Binder substitutions against an archaeal nucleotidyltransferase

A lone tryptophan sits on a strand at this site, beside loops carrying isoleucine, valine, lysine and glutamate side chains. The target is a nucleotidyltransferase from a Candidatus Woesearchaeota archaeon, possibly a single domain of it, and the binder is a 65-residue minibinder.

Target sequence: MKIKGKVVILDKILNNLDKLVIDFVNVLKRHTDYVLVSGYVAILFGRSRISEDIDILIPKIDEGNFKKLYKDLSKEFWCINEEEISELFELLQTKHSIRFARKKKVIPNIELKFADSLIDKETLKEKAKVKIRGVTLFISPIEIQIPYKLIVLGSEKDKEDALHLKEVFKGHVSEEKIKYYESLIKEYGK

Starting binder: MTEEEKKEVRRLARQAKERLFVEFYLGKQLGEARGDSEEEKEAREAEFIGKKKALSAIASALLNQ

Modelled complex:
Amino acid sequence: MKIKGKVVILDKILNNLDKLVIDFVNVLKRHTDYVLVSGYVAILFGRSRISEDIDILIPKIDEGNFKKLYKDLSKEFWCINEEEISELFELLQTKHSIRFARKKKVIPNIELKFADSLIDKETLKEKAKVKIRGVTLFISPIEIQIPYKLIVLGSEKDKEDALHLKEVFKGHVSEEKIKYYESLIKEYGK
Amino acid sequence: MTEEEKKEVRRLARQAKERLFVEFYLGKQLGEARGDSEEEKEAREAEFIGKKKALSAIASALLNQ
């Protein structure tokens, strides 16, 4: 792993989960900005566990743009929710997620949500770039992920993920930023 | 059907679809604990997909009268 400024360079062999994310993001990025969050980020950096959910935040887009995105995604994926497009948009607007998987599969799946909270918007604004064998992905900043996993998510897996990220990025994260985001989450989080 | 009745059908269908996903996830966790084969995992996925699509078809039929 190499870090050049705000860019993380990984020399990782892409697995089937990575290929799912890349295929989904290649469609998604033609329509909107995005950021990968939560468990997949830890796995990307060597956490030795299986994740069955990939979490993605996007900016709030209007219904017309959402419909275009949905139609493109539907060429290769299906929405597990099995709702009409307008109902899916309503779910996103009311702070719910919608889930996509490869056709005829349910697991793994991608959980898509509009960025709503202050920390969600900060995550999109401050997203970090990861380059893997010529592929670019955008991830939540490590300084946001660590307190988010500890305070908001809080499972044993999340605590282990946070510890793993602290170790992998030792000397490359700002403890001041971690404390800042911790405070932001405690005051405005959820 | 009135617009209110249509909204209630959509609400009930969404609730039923959400319950199917919860049941699928519980079945998956139990299957993992007992060491289900890949064939058993695939069968569970296929069953869930079939039930979800059937429920959606029923709801669509009711809403398009």
């Amino acid at each position: 792993m190499k870090i050049k400024g705000k860019v993380v360079i990984l020399d990782k062999i892409l697995n089937n989960l990575d290929k799912l994310v890349i295929d989904f993001v290649n469609v998604l990025k033609r329509h909107t900005d995005y950021v990968l969050v939560s468990g997949y980020v830890a796995i990307l950096f060597g956490r030795s566990r299986i994740s069955e959910d990939i979490d993605i935040l996007i900016p709030k887009i209007d219904e017309g743009n959402f419909k275009k995105l949905y139609k493109d995604l539907s060429k290769e994926f299906w929405c597990i929710n099995e709702e009409e497009i307008s109902e899916l948009f309503e779910l996103l607007q009311t702070k719910h997620s919608i889930r996509f998987a490869r056709k005829k599969k349910v697991i793994p799946n991608i959980e898509l949500k509009f960025a709503d909270s202050l920390i969600d918007k900060e995550t999109l604004k401050e997203k970090a770039k990861v380059k893997i064998r010529g592929v670019t992905l955008f991830i939540s900043p490590i300084e946001i992920q660590i307190p988010y996993k500890l305070i908001v998510l809080g499972s044993e897996k999340d605590k282990e993920d946070a510890l793993h990220l602290k170790e992998v990025f030792k000397g490359h994260v700002s403890e001041e930023k971690i404390k800042y985001y911790e405070s932001l989450i405690k005051e405005y989080g959820k | 059907m009135t617009e209110e009745e249509k909204k209630e059908v959509r609400r009930l269908a969404r609730q039923a679809k959400e319950r199917l996903f919860v049941e699928f996830y519980l079945g998956k966790q139990l299957g993992e604990a007992r060491g289900d084969s890949e064939e058993e995992k695939e069968a569970r996925e296929a069953e869930f997909i079939g039930k979800k699509k059937a429920l959606s078809a029923i709801a669509s039929a009711l809403l398009n009268q």

Nothing here is measured in a lab: structures and outcomes alike are computed. That tryptophan is target W78, and the binder meets the surface around it with two helices. Every substitution is in the binder, and each design is compared with the parent sequence, the best found up to that point.

1. What does F21->Y, in helix 1, do to the starting binder? Prediction: computed binding goes down sharply. Binder F21 packs against target I80 and R99, whereas the tyrosine version has no reliable pose. The added hydroxyl may be hard to accommodate in this parent sequence, but no contacts are available to test that idea.

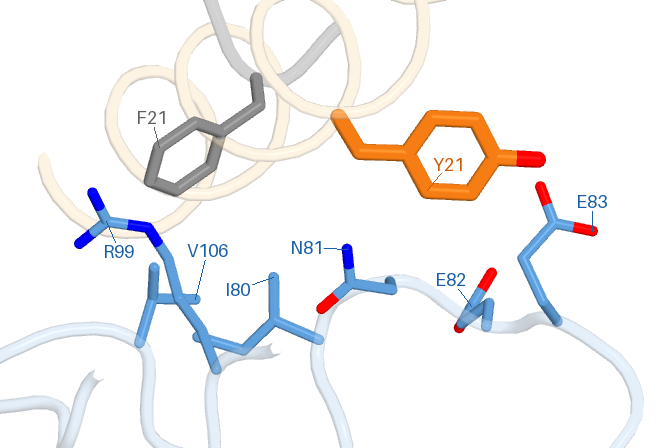
F21->Y near target I80, R99 and V106, with the old side chain gray, the new one orange and target residues blue. These views use one predicted model apiece and draw its polar contacts as dashes; the text follows the consensus of the predictions, so the two can differ.

2. What happens when F21->Y comes with K17->N, also in helix 1? Prediction: the pair is strongly disfavored by the calculation. Binder K17 normally forms a salt bridge with target E83 and a hydrogen bond to the backbone of target E82. The variant cannot be placed with confidence, but F21->Y alone has that effect, so the asparagine's role is unclear.

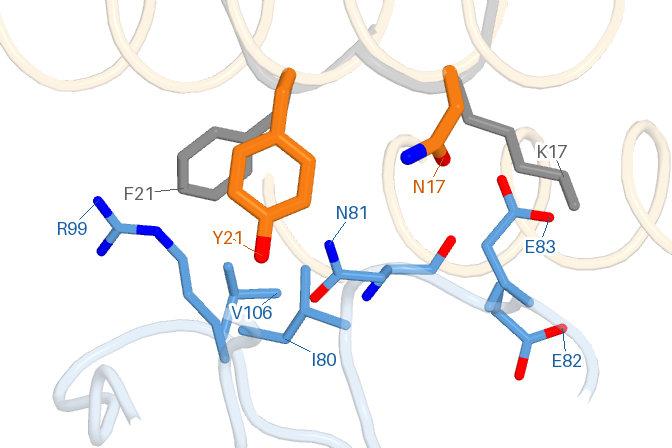
F21->Y and K17->N, overlaid on the parent pose, near target I80, E82, E83 and R99.

3. How does K17->N fare with E45->D, in helix 2? Prediction: this design scores below the parent sequence. Binder N17 trades the lysine's contacts for a hydrogen bond to the backbone of target N81. Binder D45 still touches target V106, but lacks the glutamate's salt bridge to target K105 and hydrogen bonds to the V106 and I107 backbone. Both side chains are shorter, and either could be responsible.

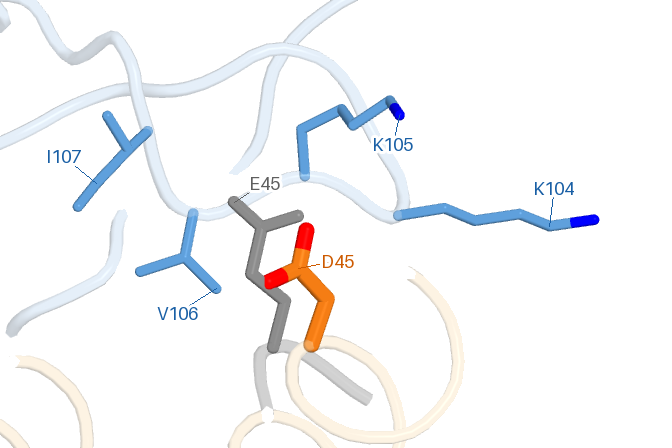
E45->D beside target K104, K105, V106 and I107.

4. What follows from combining F21->Y, F24->Y and E45->D? Prediction: they greatly destabilize the modelled complex. Binder F24, in helix 1, ordinarily rests on target V106 and I107, the same loop that binder E45 holds. No dependable pose emerges, and with F21->Y present, the other substitutions cannot be judged.

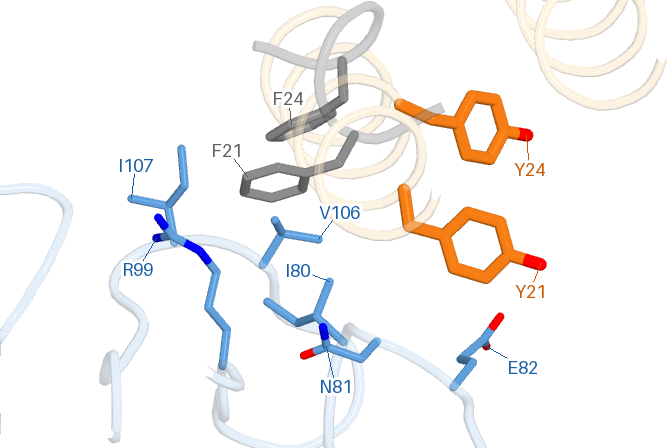
F21->Y and F24->Y near target I80, R99, V106 and I107.

5. What is the effect of S56->N, in helix 2? Prediction: computed binding goes down. Binder S56 hydrogen-bonds to the backbone of target E82, and N56 also bonds to that residue. Elsewhere, binder K53 loses its salt bridge to target E82, and binder E45 its bond to the target I107 backbone. In this setting, the larger amide may nudge the helix out of place.

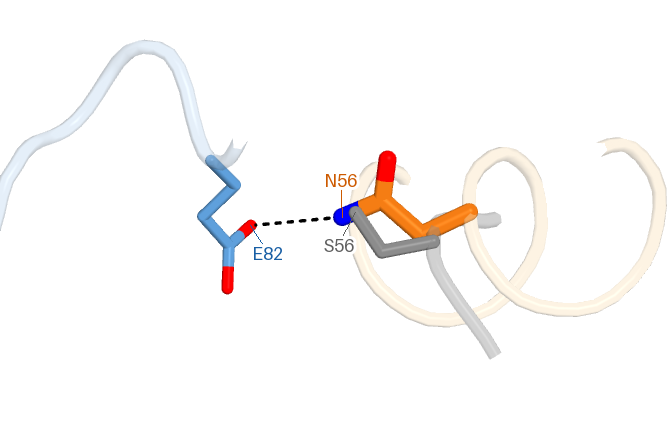
S56->N beside target E82.

6. How do F21->L, K28->E and K52->M fare together? Prediction: they are favored by the calculation, and all join the parent sequence. In helix 1, binder L21 keeps target R99 but loses I80, while binder E28 keeps target I107 but gives up the salt bridge to target E52. In helix 2, binder M52 packs on target I80, replacing the lysine's backbone bond there and its contacts with target N81 and E82. Binder R14 and K17 now pair with target E82, and binder Y25 bonds to target D53. Methionine plausibly suits the nonpolar isoleucine, though no substitution can take sole credit.

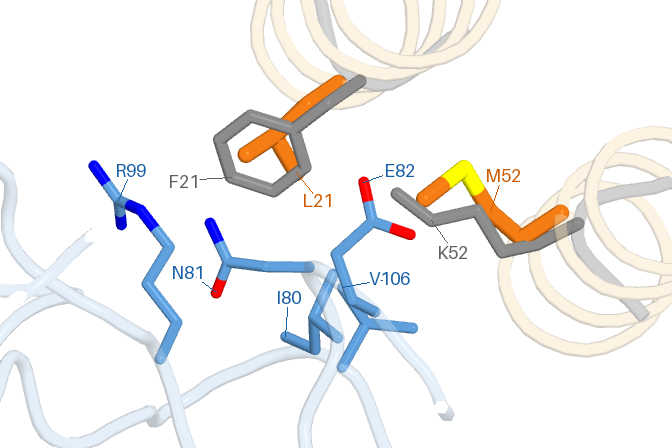
K52->M and F21->L near target I80, N81, E82 and R99.

7. What do R10->G, in helix 1, and F48->M, in helix 2, bring about? Prediction: the design scores far below the parent sequence. Glycine removes binder R10's salt bridge to target E87. Binder M48 reaches target V106 but not I80, where the phenylalanine touches both. Binder R14 and K17 also lose their pairing with target E82. Lost charge, thinner packing and glycine's poor helix propensity could all contribute.

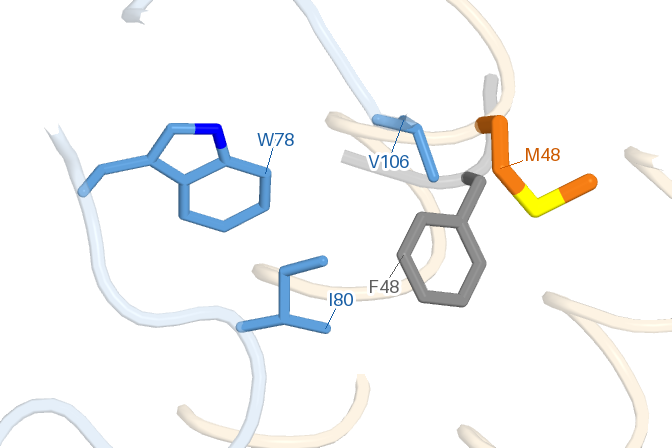
F48->M near target W78, I80 and V106.

8. What is the outcome of L21->Y with S56->N? Prediction: the pair stabilizes the modelled complex and is carried forward. Binder L21 touches only target R99, while Y21 adds target I80 and V106 and hydrogen-bonds to target N109, as binder Y25 gives up its bonds to target D53, R99 and N109. Binder N56 packs against and bonds to target E83, which serine only grazes. Each new residue is disfavored alone in the starting binder, so their value seems to depend on each other or on the substitutions from design 6.

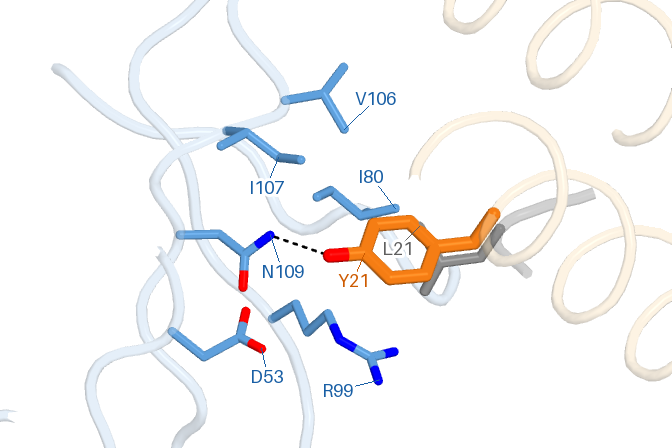
L21->Y among target I80, R99, V106 and N109.

9. What does I49->Q do in helix 2? Prediction: computed binding falls steeply. Binder I49 nestles against target W78, K104 and V106, and with glutamine the complex has no trustworthy pose. A polar amide is probably a poor partner for the tryptophan ring and the valine.

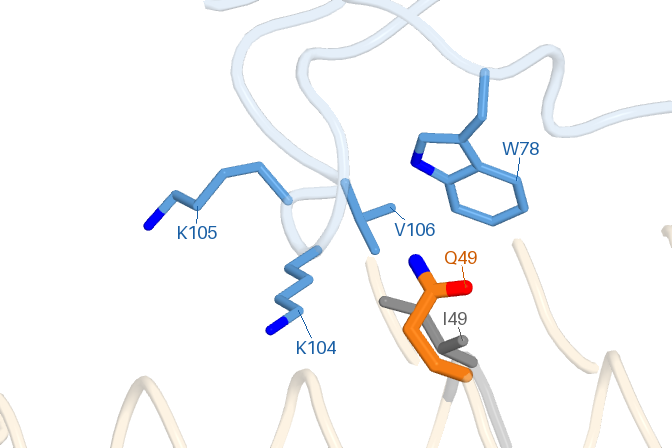
I49->Q, overlaid on the parent pose, near target W78, K104 and V106.

10. And I49->N, with a shorter side chain? Prediction: it is heavily disfavored by the calculation. Again no reliable pose replaces the isoleucine's packing on target W78, K104 and V106. Since amides of both lengths fare badly, the loss of a branched, nonpolar side chain is a likelier cause than length.

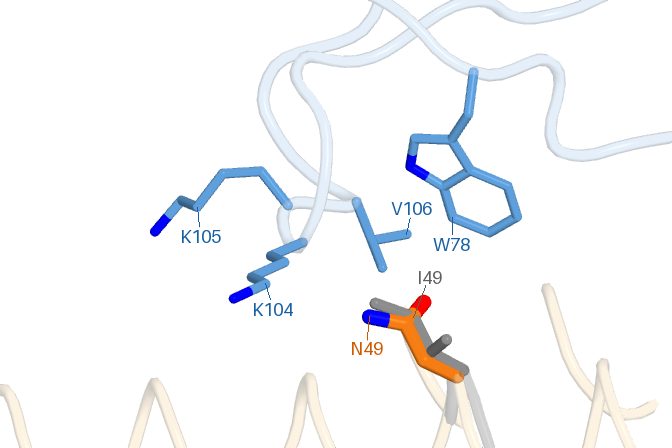
I49->N, overlaid on the parent pose, near target W78, K104 and V106.

11. How does a design with F24->Y, K51->R and N56->S compare? Prediction: it scores far below the parent sequence. Binder Y24 keeps the packing on target V106 and I107, and position 51, in helix 2, makes no lasting contact as either residue. Binder S56 lets go of target E83, while binder R14 loses target E82 and E90. These polar losses may explain the drop, but the substitutions cannot be separated.

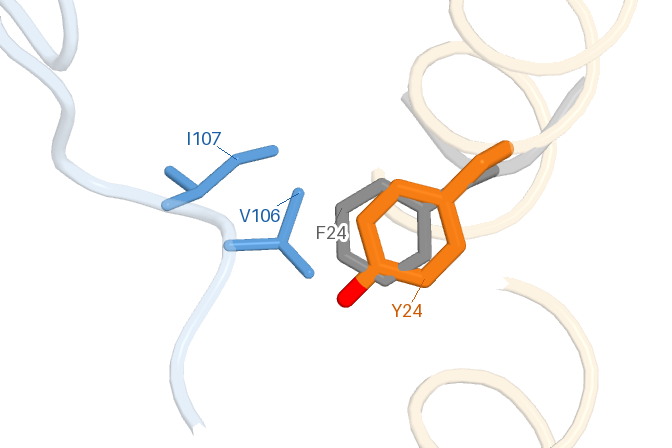
F24->Y beside target V106 and I107.

12. What happens with N56->R? Prediction: computed binding goes down by a wide margin. The asparagine's hydrogen bond and packing with target E83 give way to an uncertain pose. Arginine complements the nearby glutamates in charge, so its bulk may be the difficulty.

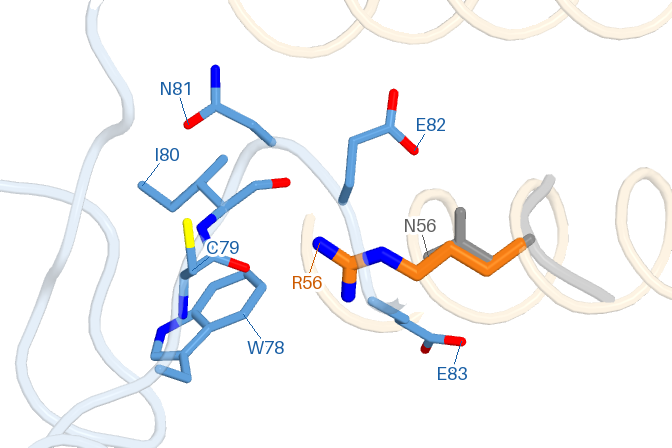
N56->R, overlaid on the parent pose, near target N81, E82 and E83.

13. What results from R10->G, F24->Y and E28->M, all in helix 1? Prediction: the modelled complex is strongly destabilized. Binder G10 loses the arginine's faint touch on target E87, and binder M28 leaves target I107, although binder Y24 still packs on target V106 and I107. Binder R14 loses its salt bridges to target E87 and E90. As in design 11, a drop accompanies weakened R14 pairing, but the responsible substitution is unknown.

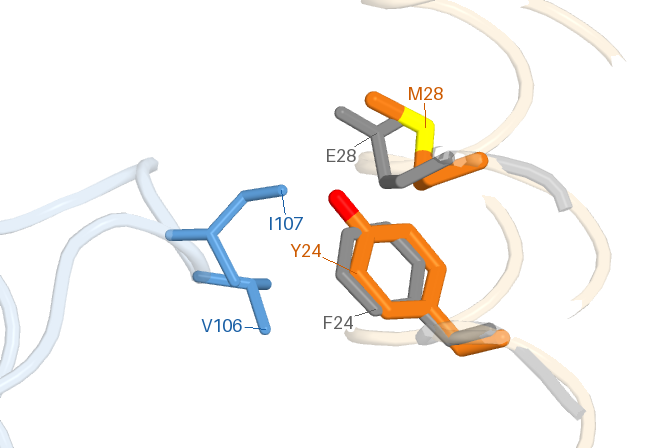
F24->Y and E28->M near target V106 and I107.

14. What does E28->H change? Prediction: computed binding goes up, and histidine enters the parent sequence. Binder E28 touches only target I107. H28 keeps that contact and also packs against and hydrogen-bonds to target E52. Replacing an acid with a hydrogen-bond donor next to a glutamate likely accounts for the gain, even though binder E32 now lies near that same negative charge.

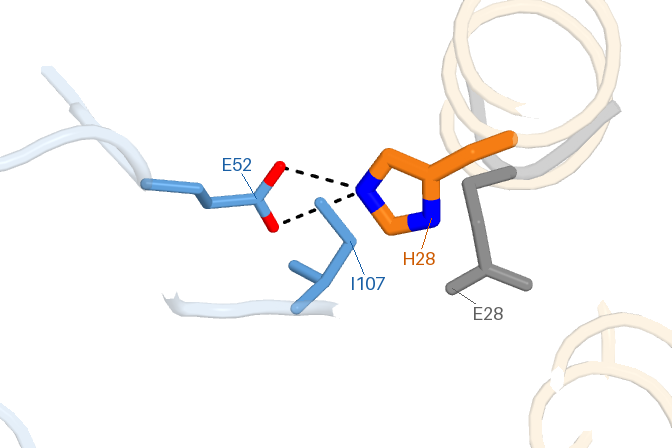
E28->H beside target E52 and I107.

15. How do H28->D and N56->S fare as a pair? Prediction: they score below the parent sequence. Binder D28 retains target I107 but loses target E52, as expected between acids, and binder S56 only brushes target E83. Binder E38 gains a salt bridge to target K105, while binder R14 loses one to target E87. Both substitutions remove a hydrogen bond, so either may matter.

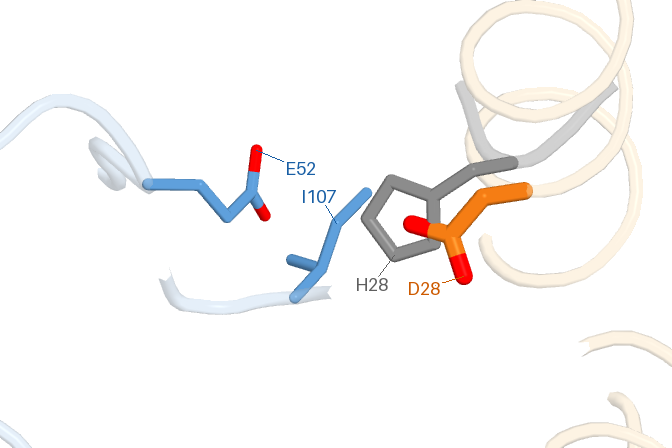
H28->D beside target E52 and I107.

16. What is the effect of R14->Y, in helix 1? Prediction: the calculation strongly disfavors it. Binder R14 forms salt bridges with target E82, E87 and E90 and packs on target L91. Tyrosine keeps L91 and adds target H96, but cannot pair with the acids by charge. Binder Y21 also slips off target I80 and V106, suggesting that the arginine helps position the whole helix.

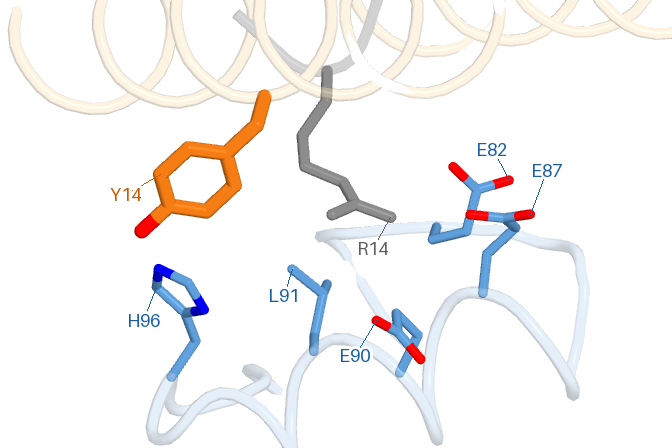
R14->Y among target E82, E87, E90, L91 and H96.

17. What happens with Y21->H and I49->P? Prediction: the design scores far below the parent sequence. Binder Y21 spans target I80, R99, V106 and N109, and binder I49 covers target W78, but the variant has no credible pose. Histidine offers less reach and proline tends to break helices; either could be the cause.

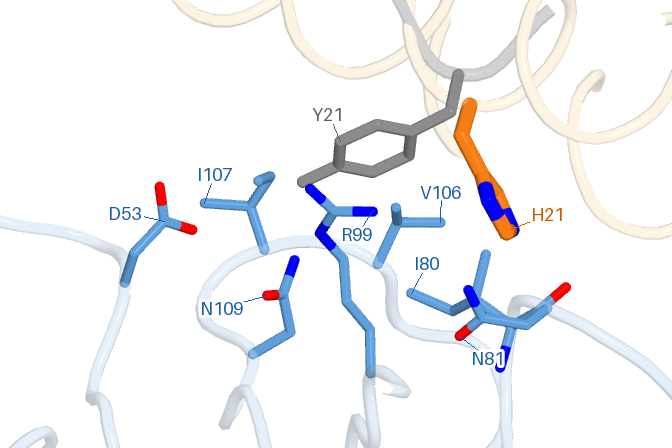
Y21->H, overlaid on the parent pose, near target I80, R99, V106 and N109.

Design 14 is the best overall. It differs from the starting binder by F21->Y, K28->H, K52->M and S56->N, has a confidently modelled interface, and is predicted to bind far better.

Final binder: MTEEEKKEVRRLARQAKERLYVEFYLGHQLGEARGDSEEEKEAREAEFIGKMKALNAIASALLNQ

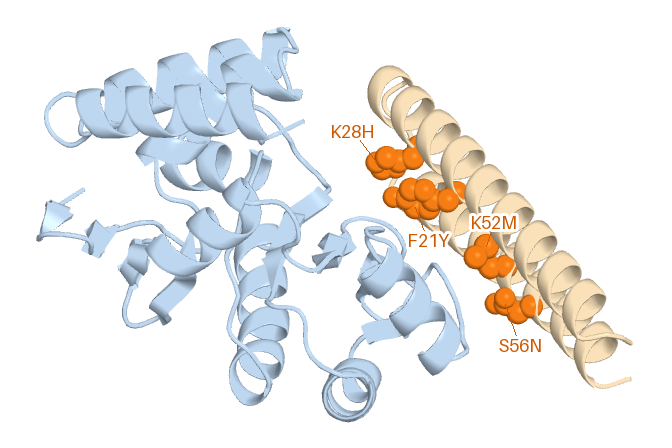
The final complex, with the target pale blue, the binder pale orange and side chains that differ from the start as orange spheres.

The predictions favor a nonpolar center with polar contacts around it. Binder I49 covers target W78, while binder F24 and F48 pack on target V106 and its neighbors I107 and I80, respectively. Around them, the calculation prefers arginine at binder position 14 facing target E82, E87 and E90, and histidine over glutamate at 28, next to target E52. Binder R10 and K17 add positive charge toward the acids, and binder E45 holds the target K105 to I107 loop, though none of these is tested alone. Tyrosine at binder position 21 and asparagine at 56 are favored as a pair in the background containing M52, but not singly in the starting binder.

The clearest things to avoid, by prediction, are amides at binder position 49, tyrosine at 14 and arginine at 56. Glycine at 10, asparagine at 17, tyrosine at 24, aspartate at 45, methionine at 48 and proline at 49 appear only in disfavored combinations, so the case against each is weaker.